The target is a halobacterial output domain-containing protein from Halorubellaceae.

Target sequence: MTLSSLPDRPLTGGEVQALNDQENELSVAPANYVPEQDRVYAVYFVRSDRGHAVVFDADAAAWTVLEAVDDSVDGAFGVLQDAVSEWAETAEFDDEFVEGETTVDFDDPDAVVEDLDAR

Starting binder sequence: RRRRFFFSFHFDDGTFEYLQEVAARGNAAEFAARVSAEDLFLIVSQGRVRLLQAANEAERRGAAEEELERLRRLGRFLEALNRELRERERRARQ

The predicted pose of the binder on its target:
Amino acid sequence: MTLSSLPDRPLTGGEVQALNDQENELSVAPANYVPEQDRVYAVYFVRSDRGHAVVFDADAAAWTVLEAVDDSVDGAFGVLQDAVSEWAETAEFDDEFVEGETTVDFDDPDAVVEDLDAR
Amino acid sequence: RRRRFFFSFHFDDGTFEYLQEVAARGNAAEFAARVSAEDLFLIVSQGRVRLLQAANEAERRGAAEEELERLRRLGRFLEALNRELRERERRARQ
Repeated sequence: MTLSSLPDRPLTGGEVQALNDQENELSVAPANYVPEQDRVYAVYFVRSDRGHAVVFDADAAAWTVLEAVDDSVDGAFGVLQDAVSEWAETAEFDDEFVEGETTVDFDDPDAVVEDLDAR
Repeated sequence: RRRRFFFSFHFDDGTFEYLQEVAARGNAAEFAARVSAEDLFLIVSQGRVRLLQAANEAERRGAAEEELERLRRLGRFLEALNRELRERERRARQ
């Protein structure tokens, strides 16, 4: 399932922080960070009842849900982390032409929540 | 052209327990000074998510007030670390 509320590229660190600063129920954290590029390719979206690990699929040029887990599961955050770690072992992307990009303004605090609810 | 260079930061239980111990001492600036901005970003962000899940579990279980207070101290510590991180980012842009 793709998240249409996110840009068709990896996010910047500042964009992940902006998503976390939105006035909604999500807590948002990068799962990785490539400082040389200022890029994040995997993100955790966590709310009181459910968490999602979301990754950038370079072939599709889209953010997709890699894993979802109910908060009631023991070690729920660990489930998300294990999924990202496994994905990272095989993930590939082209970083030769990545340039600095202007931060996207996330002005709708419900957009990502609605995408995740469909999951 | 495609490259595999991922390194996922795995915030395990040992790290979470360690941060609770550090938070009990309340010295966010000293901790932040010993950590790169990149690692601090990951620690603060993932620590907050892990803490949310730990707090929810502790509440469901009816955890003792002592445990809840340790989690609250960690929350305040992570907020202090986030302020340090934001300050470093501001300076780096100047």

All structures and binding effects described here are computational predictions, not laboratory measurements.

## Design 1: His10Arg

The binder's His10 sits in a loop and rests against target Gln81. What does the swap His10Arg do?

Result: The predicted effect is positive, and this design becomes the current lead. Arg10 keeps the contact and adds a salt bridge to target Asp82. Its longer, positively charged side chain probably suits this acidic neighbour better than histidine does.

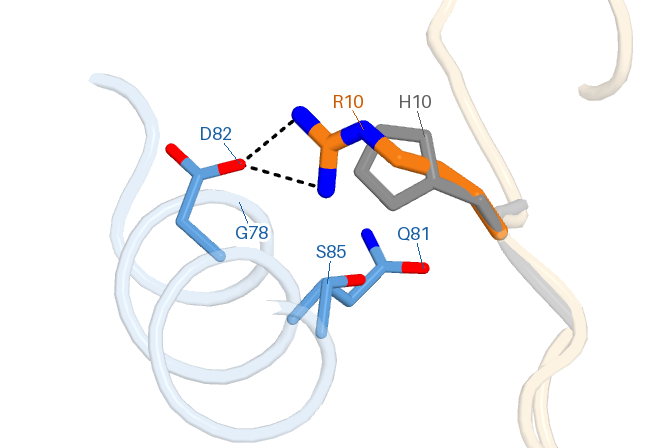
His10Arg, with the old side chain in gray, the new one in orange and target Gly78, Gln81, Asp82 and Ser85 in blue. These views use one predicted model apiece and draw its polar contacts as dashes; the text follows the consensus of the predictions, so the two can differ.

## Design 2: Arg10Thr/Leu85Gln

Binder Arg10 meets target Gln81 and Asp82, while Leu85, in the binder's fourth helix, only grazes target Gln17. How does Arg10Thr/Leu85Gln compare?

Result: It ranks about the same, so the current lead stays. Thr10 just brushes target Gln81 and Ser85, and Gln85 remains as marginal as the leucine. The salt bridge appears dispensable here, unless the second swap offsets its loss.

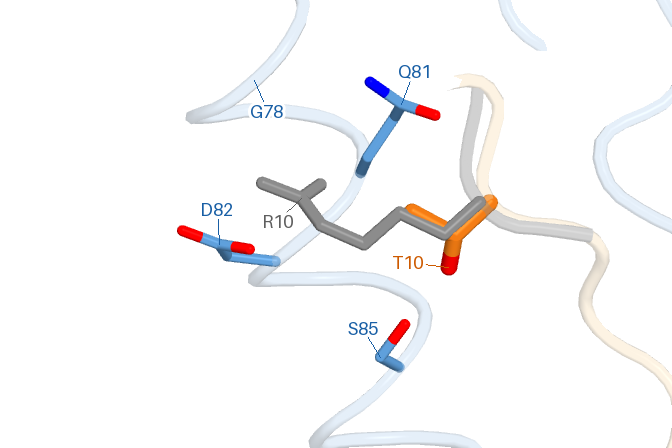
Arg10Thr beside target Gly78, Gln81, Asp82 and Ser85.

## Design 3: Asn27Arg/Phe41Trp

The binder's loop residue Asn27 has no lasting target contact. Phe41, in its third helix, lies against target Gly13, Gln17, Pro30 and Tyr33. What follows from Asn27Arg/Phe41Trp?

Result: Computed binding goes up, and both swaps are carried forward. Trp41 keeps the old partners and also reaches target Val16 and Val40, while Arg27 finds no steady partner. Elsewhere, binder Asn56 and Glu57 gain hydrogen bonds to the target. The larger ring plausibly fills a hydrophobic patch more fully, though neither swap is tested alone.

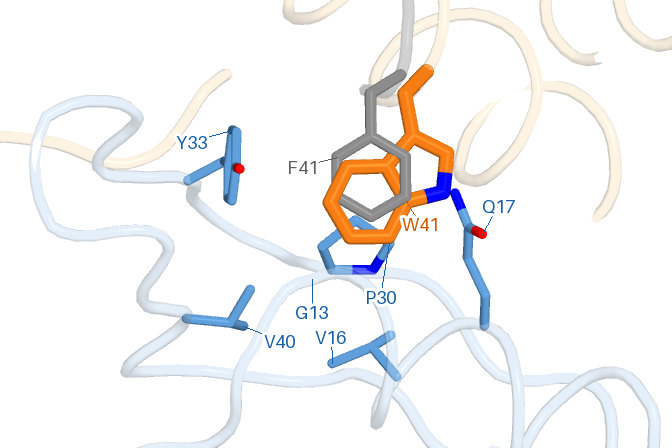
Phe41Trp among target Gly13, Val16, Gln17, Pro30, Tyr33 and Val40.

## Design 4: Gln53Glu

Gln53, in the binder's third helix, touches target Gly75 and Phe77 and hydrogen-bonds to the latter's backbone. What happens when Gln53Glu introduces a negative charge?

Result: The ranking is essentially unchanged, and the swap is not kept. Glu53 accepts hydrogen bonds from the backbone of target Ala76 and Phe77, but binder Asn56 and Glu57 lose theirs to target Asp71 and Gly75. These changes may cancel out.

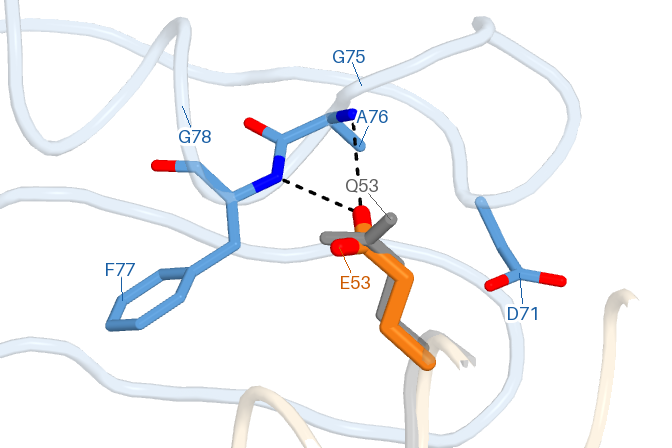
Gln53Glu near target Asp71, Gly75, Ala76 and Phe77.

## Design 5: Arg60Lys

Further along that binder helix, Arg60 forms a salt bridge with target Asp71, hydrogen-bonds to its backbone and touches target Ser72. How does Arg60Lys fare?

Result: It ranks lower than the current lead and is dropped. Lys60 retains only the salt bridge, and binder Asn56 no longer rests against target Asp71. Arginine's broad guanidinium group probably offers hydrogen bonding that a positive charge alone cannot replace.

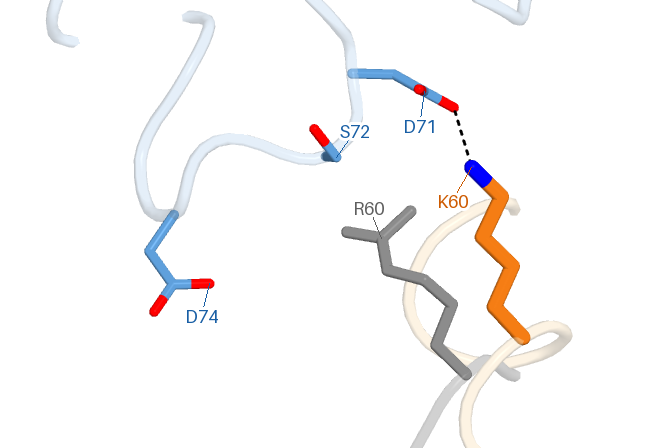
Arg60Lys with target Asp71, Ser72 and Asp74.

## Design 6: Phe9Leu/Arg10Ala

In the binder's opening loop, Phe9 shares a backbone hydrogen bond with target Ala31, and Arg10 engages target Gln81 and Asp82. What is the effect of Phe9Leu/Arg10Ala?

Result: The design ranks far worse and is set aside. The binder cannot be placed reliably on the target, so there are no new contacts to interpret. Shrinking neighbouring side chains may unsettle the loop, but their separate effects are unknown.

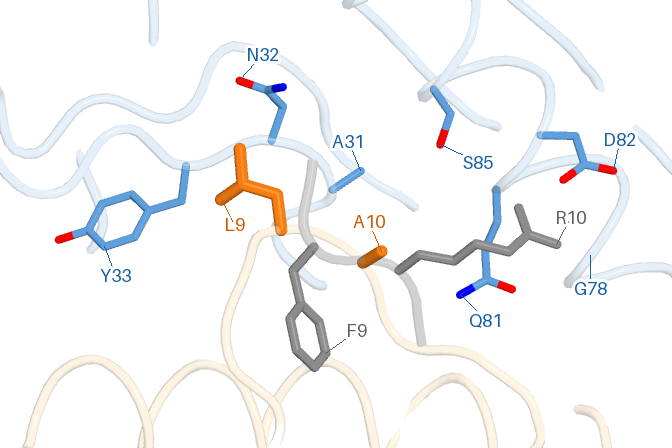
Phe9Leu/Arg10Ala with target Ala31, Asn32, Tyr33, Gln81 and Asp82.

## Design 7: Gln46Ile

From the binder's third helix, Gln46 hydrogen-bonds to the backbone of target Pro30 and nestles against target Tyr44 and Phe77. Where does Gln46Ile rank?

Result: The swap is predicted to weaken binding, so glutamine stays. Of those partners, Ile46 keeps only Phe77. Isoleucine's side chain cannot donate a hydrogen bond, and extra contacts by binder Val49 apparently fail to compensate. Even among aromatic rings, a backbone carbonyl can favor a polar partner.

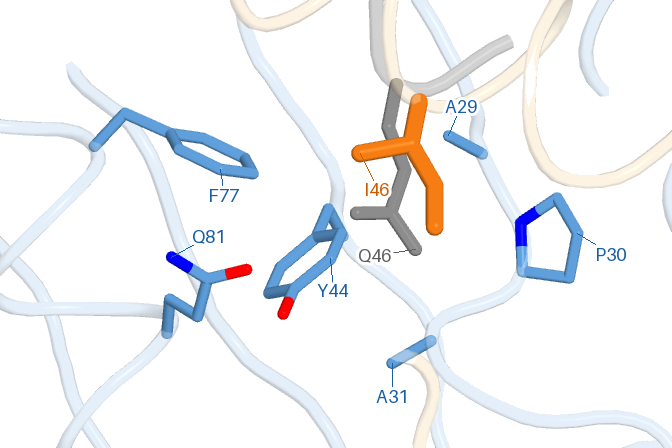
Gln46Ile near target Ala29, Pro30, Tyr44 and Phe77.

## Design 8: Arg3Asn/Trp41Val

Binder loop residue Arg3 pairs its backbone with target Phe93 and its charge with target Asp95. Binder Trp41 covers the target patch around Val16, Pro30 and Tyr33. What does Arg3Asn/Trp41Val do?

Result: Computed binding goes down sharply, and neither swap is kept. Asn3 instead hydrogen-bonds to the backbone of target Ala91, and Val41 scarcely reaches Pro30. Valine is probably too small for the patch, although losing the Arg3 contacts may also matter.

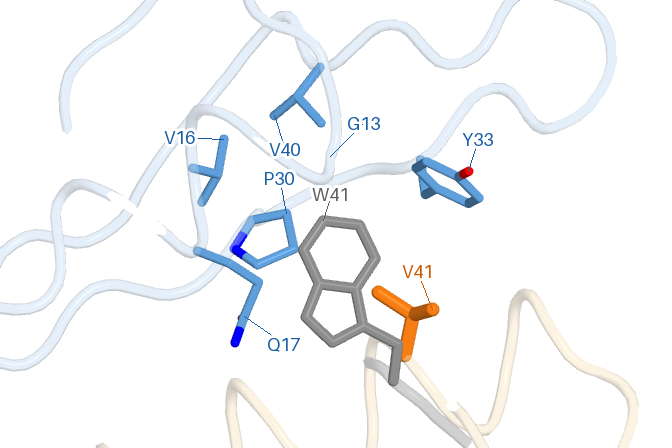
Trp41Val among target Gly13, Val16, Gln17, Pro30, Tyr33 and Val40.

## Design 9: Thr15Ile/Val35Phe

Neither Thr15, in the binder's first helix, nor Val35, in one of its loops, touches the target consistently. How does Thr15Ile/Val35Phe compare?

Result: It ranks higher and becomes the current lead. Both new side chains settle against target Phe106, and the binder shifts position. Binder Phe11, Tyr18 and Arg27 gain contacts with target Phe77, Pro109 and Leu116, respectively, while some others disappear, including the backbone bond from binder Phe9 to target Ala31. A hydrophobic cluster around Phe106 is a likely benefit, but neither swap can be credited alone.

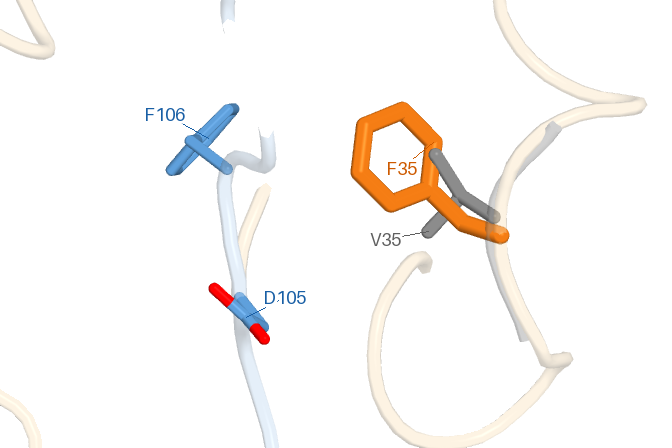
Val35Phe near target Asp105 and Phe106, with the old binder overlaid on the new pose.

## Design 10: Val49Ala/Leu52Arg

In the binder's third helix, Val49 contacts target Ser27, Tyr44 and Phe77, and Leu52 leans on target Val46. What comes of Val49Ala/Leu52Arg?

Result: The predicted effect is negative, and the current lead stands. Ala49 retains only Phe77. Arg52 hydrogen-bonds to target Ser27 and the Glu25 backbone and touches target Arg47. The binder also moves, separating its Ile15 from target Phe106. The lost nonpolar packing may outweigh the new polar contacts.

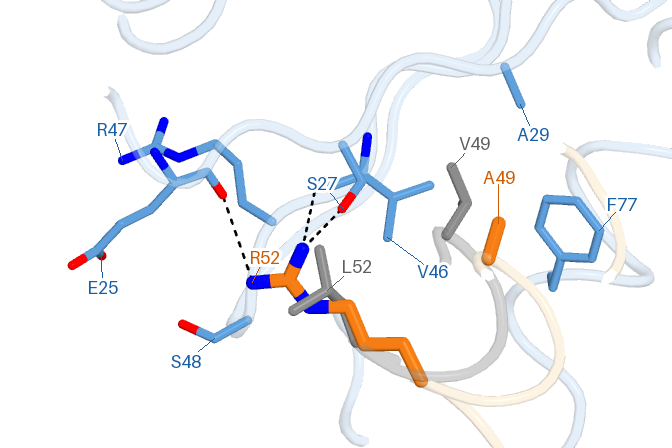
Val49Ala/Leu52Arg with target Glu25, Ser27, Val46, Arg47 and Phe77.

## Design 11: Asp39Glu/Gln53Glu

In the same binder helix, Asp39 touches target Val104. Gln53 now lies against target Val46, Asp71 and Phe77, with a hydrogen bond to Asp71. How does Asp39Glu/Gln53Glu fare?

Result: The pair ranks worse and is dropped. Glu39 still meets Val104, while Glu53 trades its old contacts for hydrogen bonds to the backbone of target Ala76 and Phe77. Gln53Glu was neutral in Design 4, but in this pose it may cost more, since a carboxylate is a poor partner for Asp71. A contribution from Asp39Glu cannot be excluded.

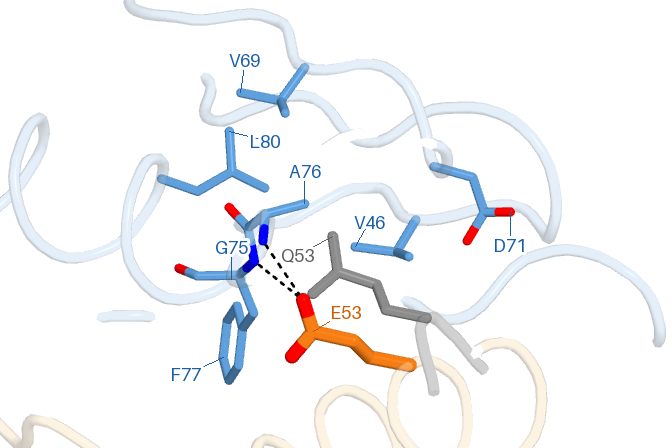
Gln53Glu near target Val46, Asp71, Ala76 and Phe77.

## Design 12: Arg10Asn/Phe11Trp

Binder Arg10 engages target Gln81 and Asp82. Its loop neighbour Phe11 touches target Phe77 and hydrogen-bonds through its backbone to Gln81. What happens with Arg10Asn/Phe11Trp?

Result: The swaps are predicted to weaken binding greatly and are not kept. Both positions still contact Gln81, but the Asp82 salt bridge and the Phe77 contact are gone. The binder shifts, and its Ile15 and Tyr18 leave target Phe106 and Pro109. Tryptophan may be too bulky here, though its effect is not isolated.

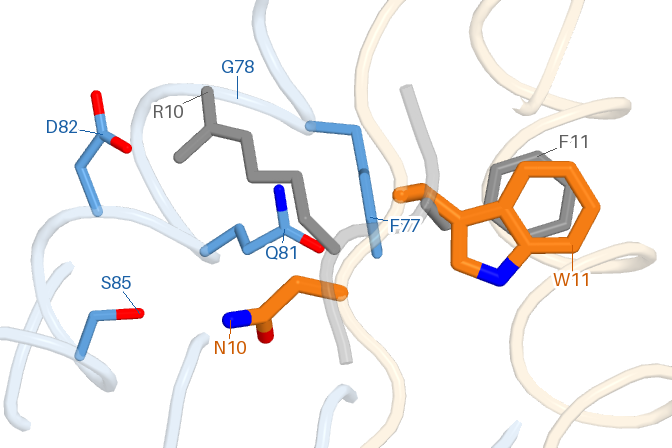
Arg10Asn/Phe11Trp beside target Phe77, Gln81, Asp82 and Ser85.

## Design 13: Ser8Gly

Ser8, in the binder's opening loop, makes only glancing contact with target Thr102. What does Ser8Gly change?

Result: Computed binding goes down, so serine stays. Gly8 has no stable partner, and the binder repositions. Its Arg1 and Arg2 gain target contacts while its Ile15, Tyr18 and Arg27 lose some. The local contacts do not explain the result, but glycine's flexibility may let the loop rearrange.

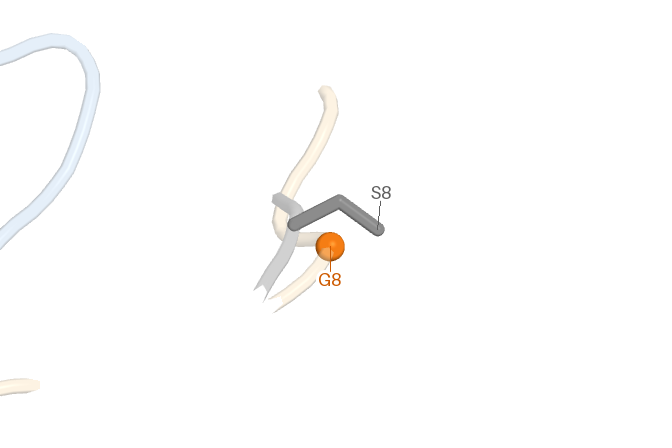
Ser8Gly, with no target residue near enough to draw.

## Design 14: Leu52Arg

Binder Leu52 rests on target Val46. What does Leu52Arg do when binder Val49 is left in place?

Result: The predicted effect is about neutral, and the current lead is retained. Arg52 still touches Val46, probably through its nonpolar stem, and also contacts target Glu25 and hydrogen-bonds to its backbone. This points to Val49Ala, alone or in combination, as the likely cost in Design 10.

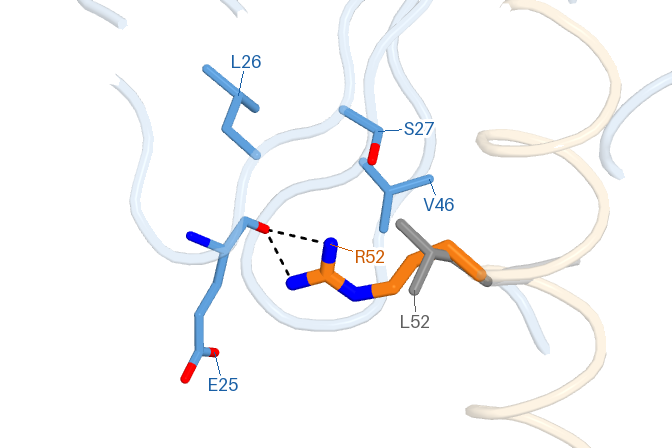
Leu52Arg with target Glu25, Leu26, Ser27 and Val46.

## Design 15: Glu21Arg

Glu21, in the binder's first helix, has no regular partner on the target. How does the charge reversal Glu21Arg rank?

Result: It comes out roughly level with the current lead and is not adopted. Arg21 forms a salt bridge with target Asp110. Such a pair may bring little net benefit when water already solvates both charges well.

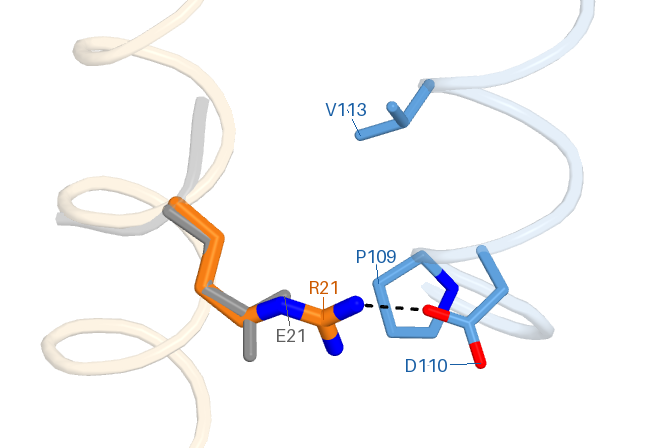
Glu21Arg near target Pro109, Asp110 and Val113.

## Design 16: Arg10Glu/Phe31Lys

Binder Arg10 touches target Gln81 and pairs with target Asp82. Phe31, in the binder's second helix, skims target Phe106 and Val112. What is the effect of Arg10Glu/Phe31Lys?

Result: This design ranks far lower and is discarded. Neither new residue holds a target contact, and the shifted binder loses packing at its Phe11, Ile15 and Tyr18. Asp82 may repel Glu10, and lysine may disturb the nonpolar surroundings of position 31. Either or both could account for the drop.

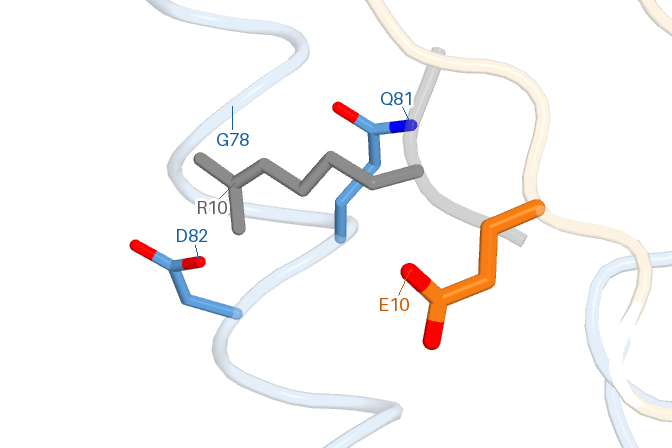
Arg10Glu with target Gly78, Gln81 and Asp82.

## Design 17: Phe7Tyr/Glu38Tyr

Binder loop residue Phe7 sits against target Asn32, and Glu38, in the binder's third helix, against target Tyr33 and Pro35. How does Phe7Tyr/Glu38Tyr compare?

Result: The predicted effect is strongly negative, so neither swap is kept. Tyr7 contacts target Gly100 instead, while Tyr38 keeps the old partners. Binder Val49 and Asn56 lose contact with target Tyr44 and Asp49, respectively. These modest changes do not readily explain so large a fall.

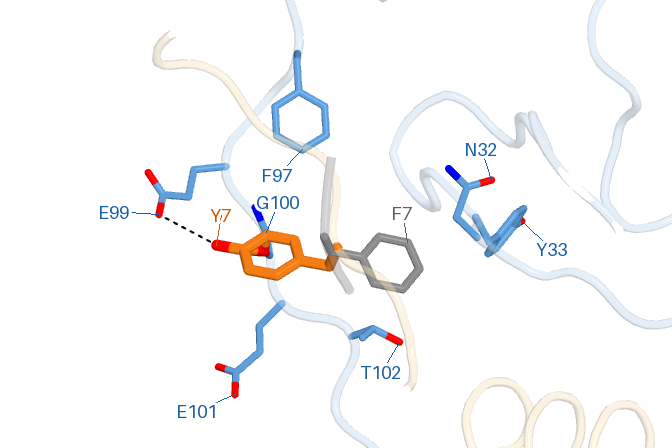
Phe7Tyr near target Asn32, Tyr33, Phe97 and Gly100.

## The final design

Design 9 is the overall best and ranks far better than the starting binder. It carries His10Arg/Thr15Ile/Asn27Arg/Val35Phe/Phe41Trp, and its interface is predicted with confidence.

Final binder sequence: RRRRFFFSFRFDDGIFEYLQEVAARGRAAEFAARFSAEDLWLIVSQGRVRLLQAANEAERRGAAEEELERLRRLGRFLEALNRELRERERRARQ

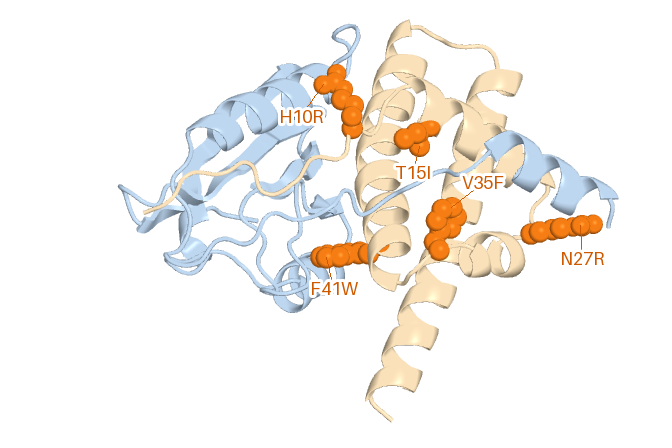
The final complex, with the target in pale blue, the binder in pale orange and side chains that differ from the start as orange spheres.

## What this target wants from a binder

The binder's third helix carries much of the modelled interface. The predictions favor a large aromatic residue at position 41 against target Val16, Pro30 and Tyr33, and glutamine at 46 to reach the target's Pro30 backbone. They also favor valine over alanine at 49, beside target Tyr44 and Phe77, and arginine over lysine at 60, facing the target's aspartates. Position 52 accepts leucine or arginine.

Around target Phe106, the predictions favor hydrophobic side chains at binder positions 15 and 35, tested only as a pair. In the binder's opening loop, arginine at 10 outranks histidine near target Asp82, although threonine appears tolerated. The best design also keeps its Phe11 against target Phe77.

The predictions argue against glycine at binder position 8, isoleucine at 46 and, from paired swaps, small residues at 41 or 49. Every design that replaces binder Phe7, Phe9, Phe11 or Phe31 ranks far lower, though always with a second swap present. Finally, although this target is acidic, an extra salt bridge need not raise computed binding. The favored design combines its charged contacts with well-covered hydrophobic patches.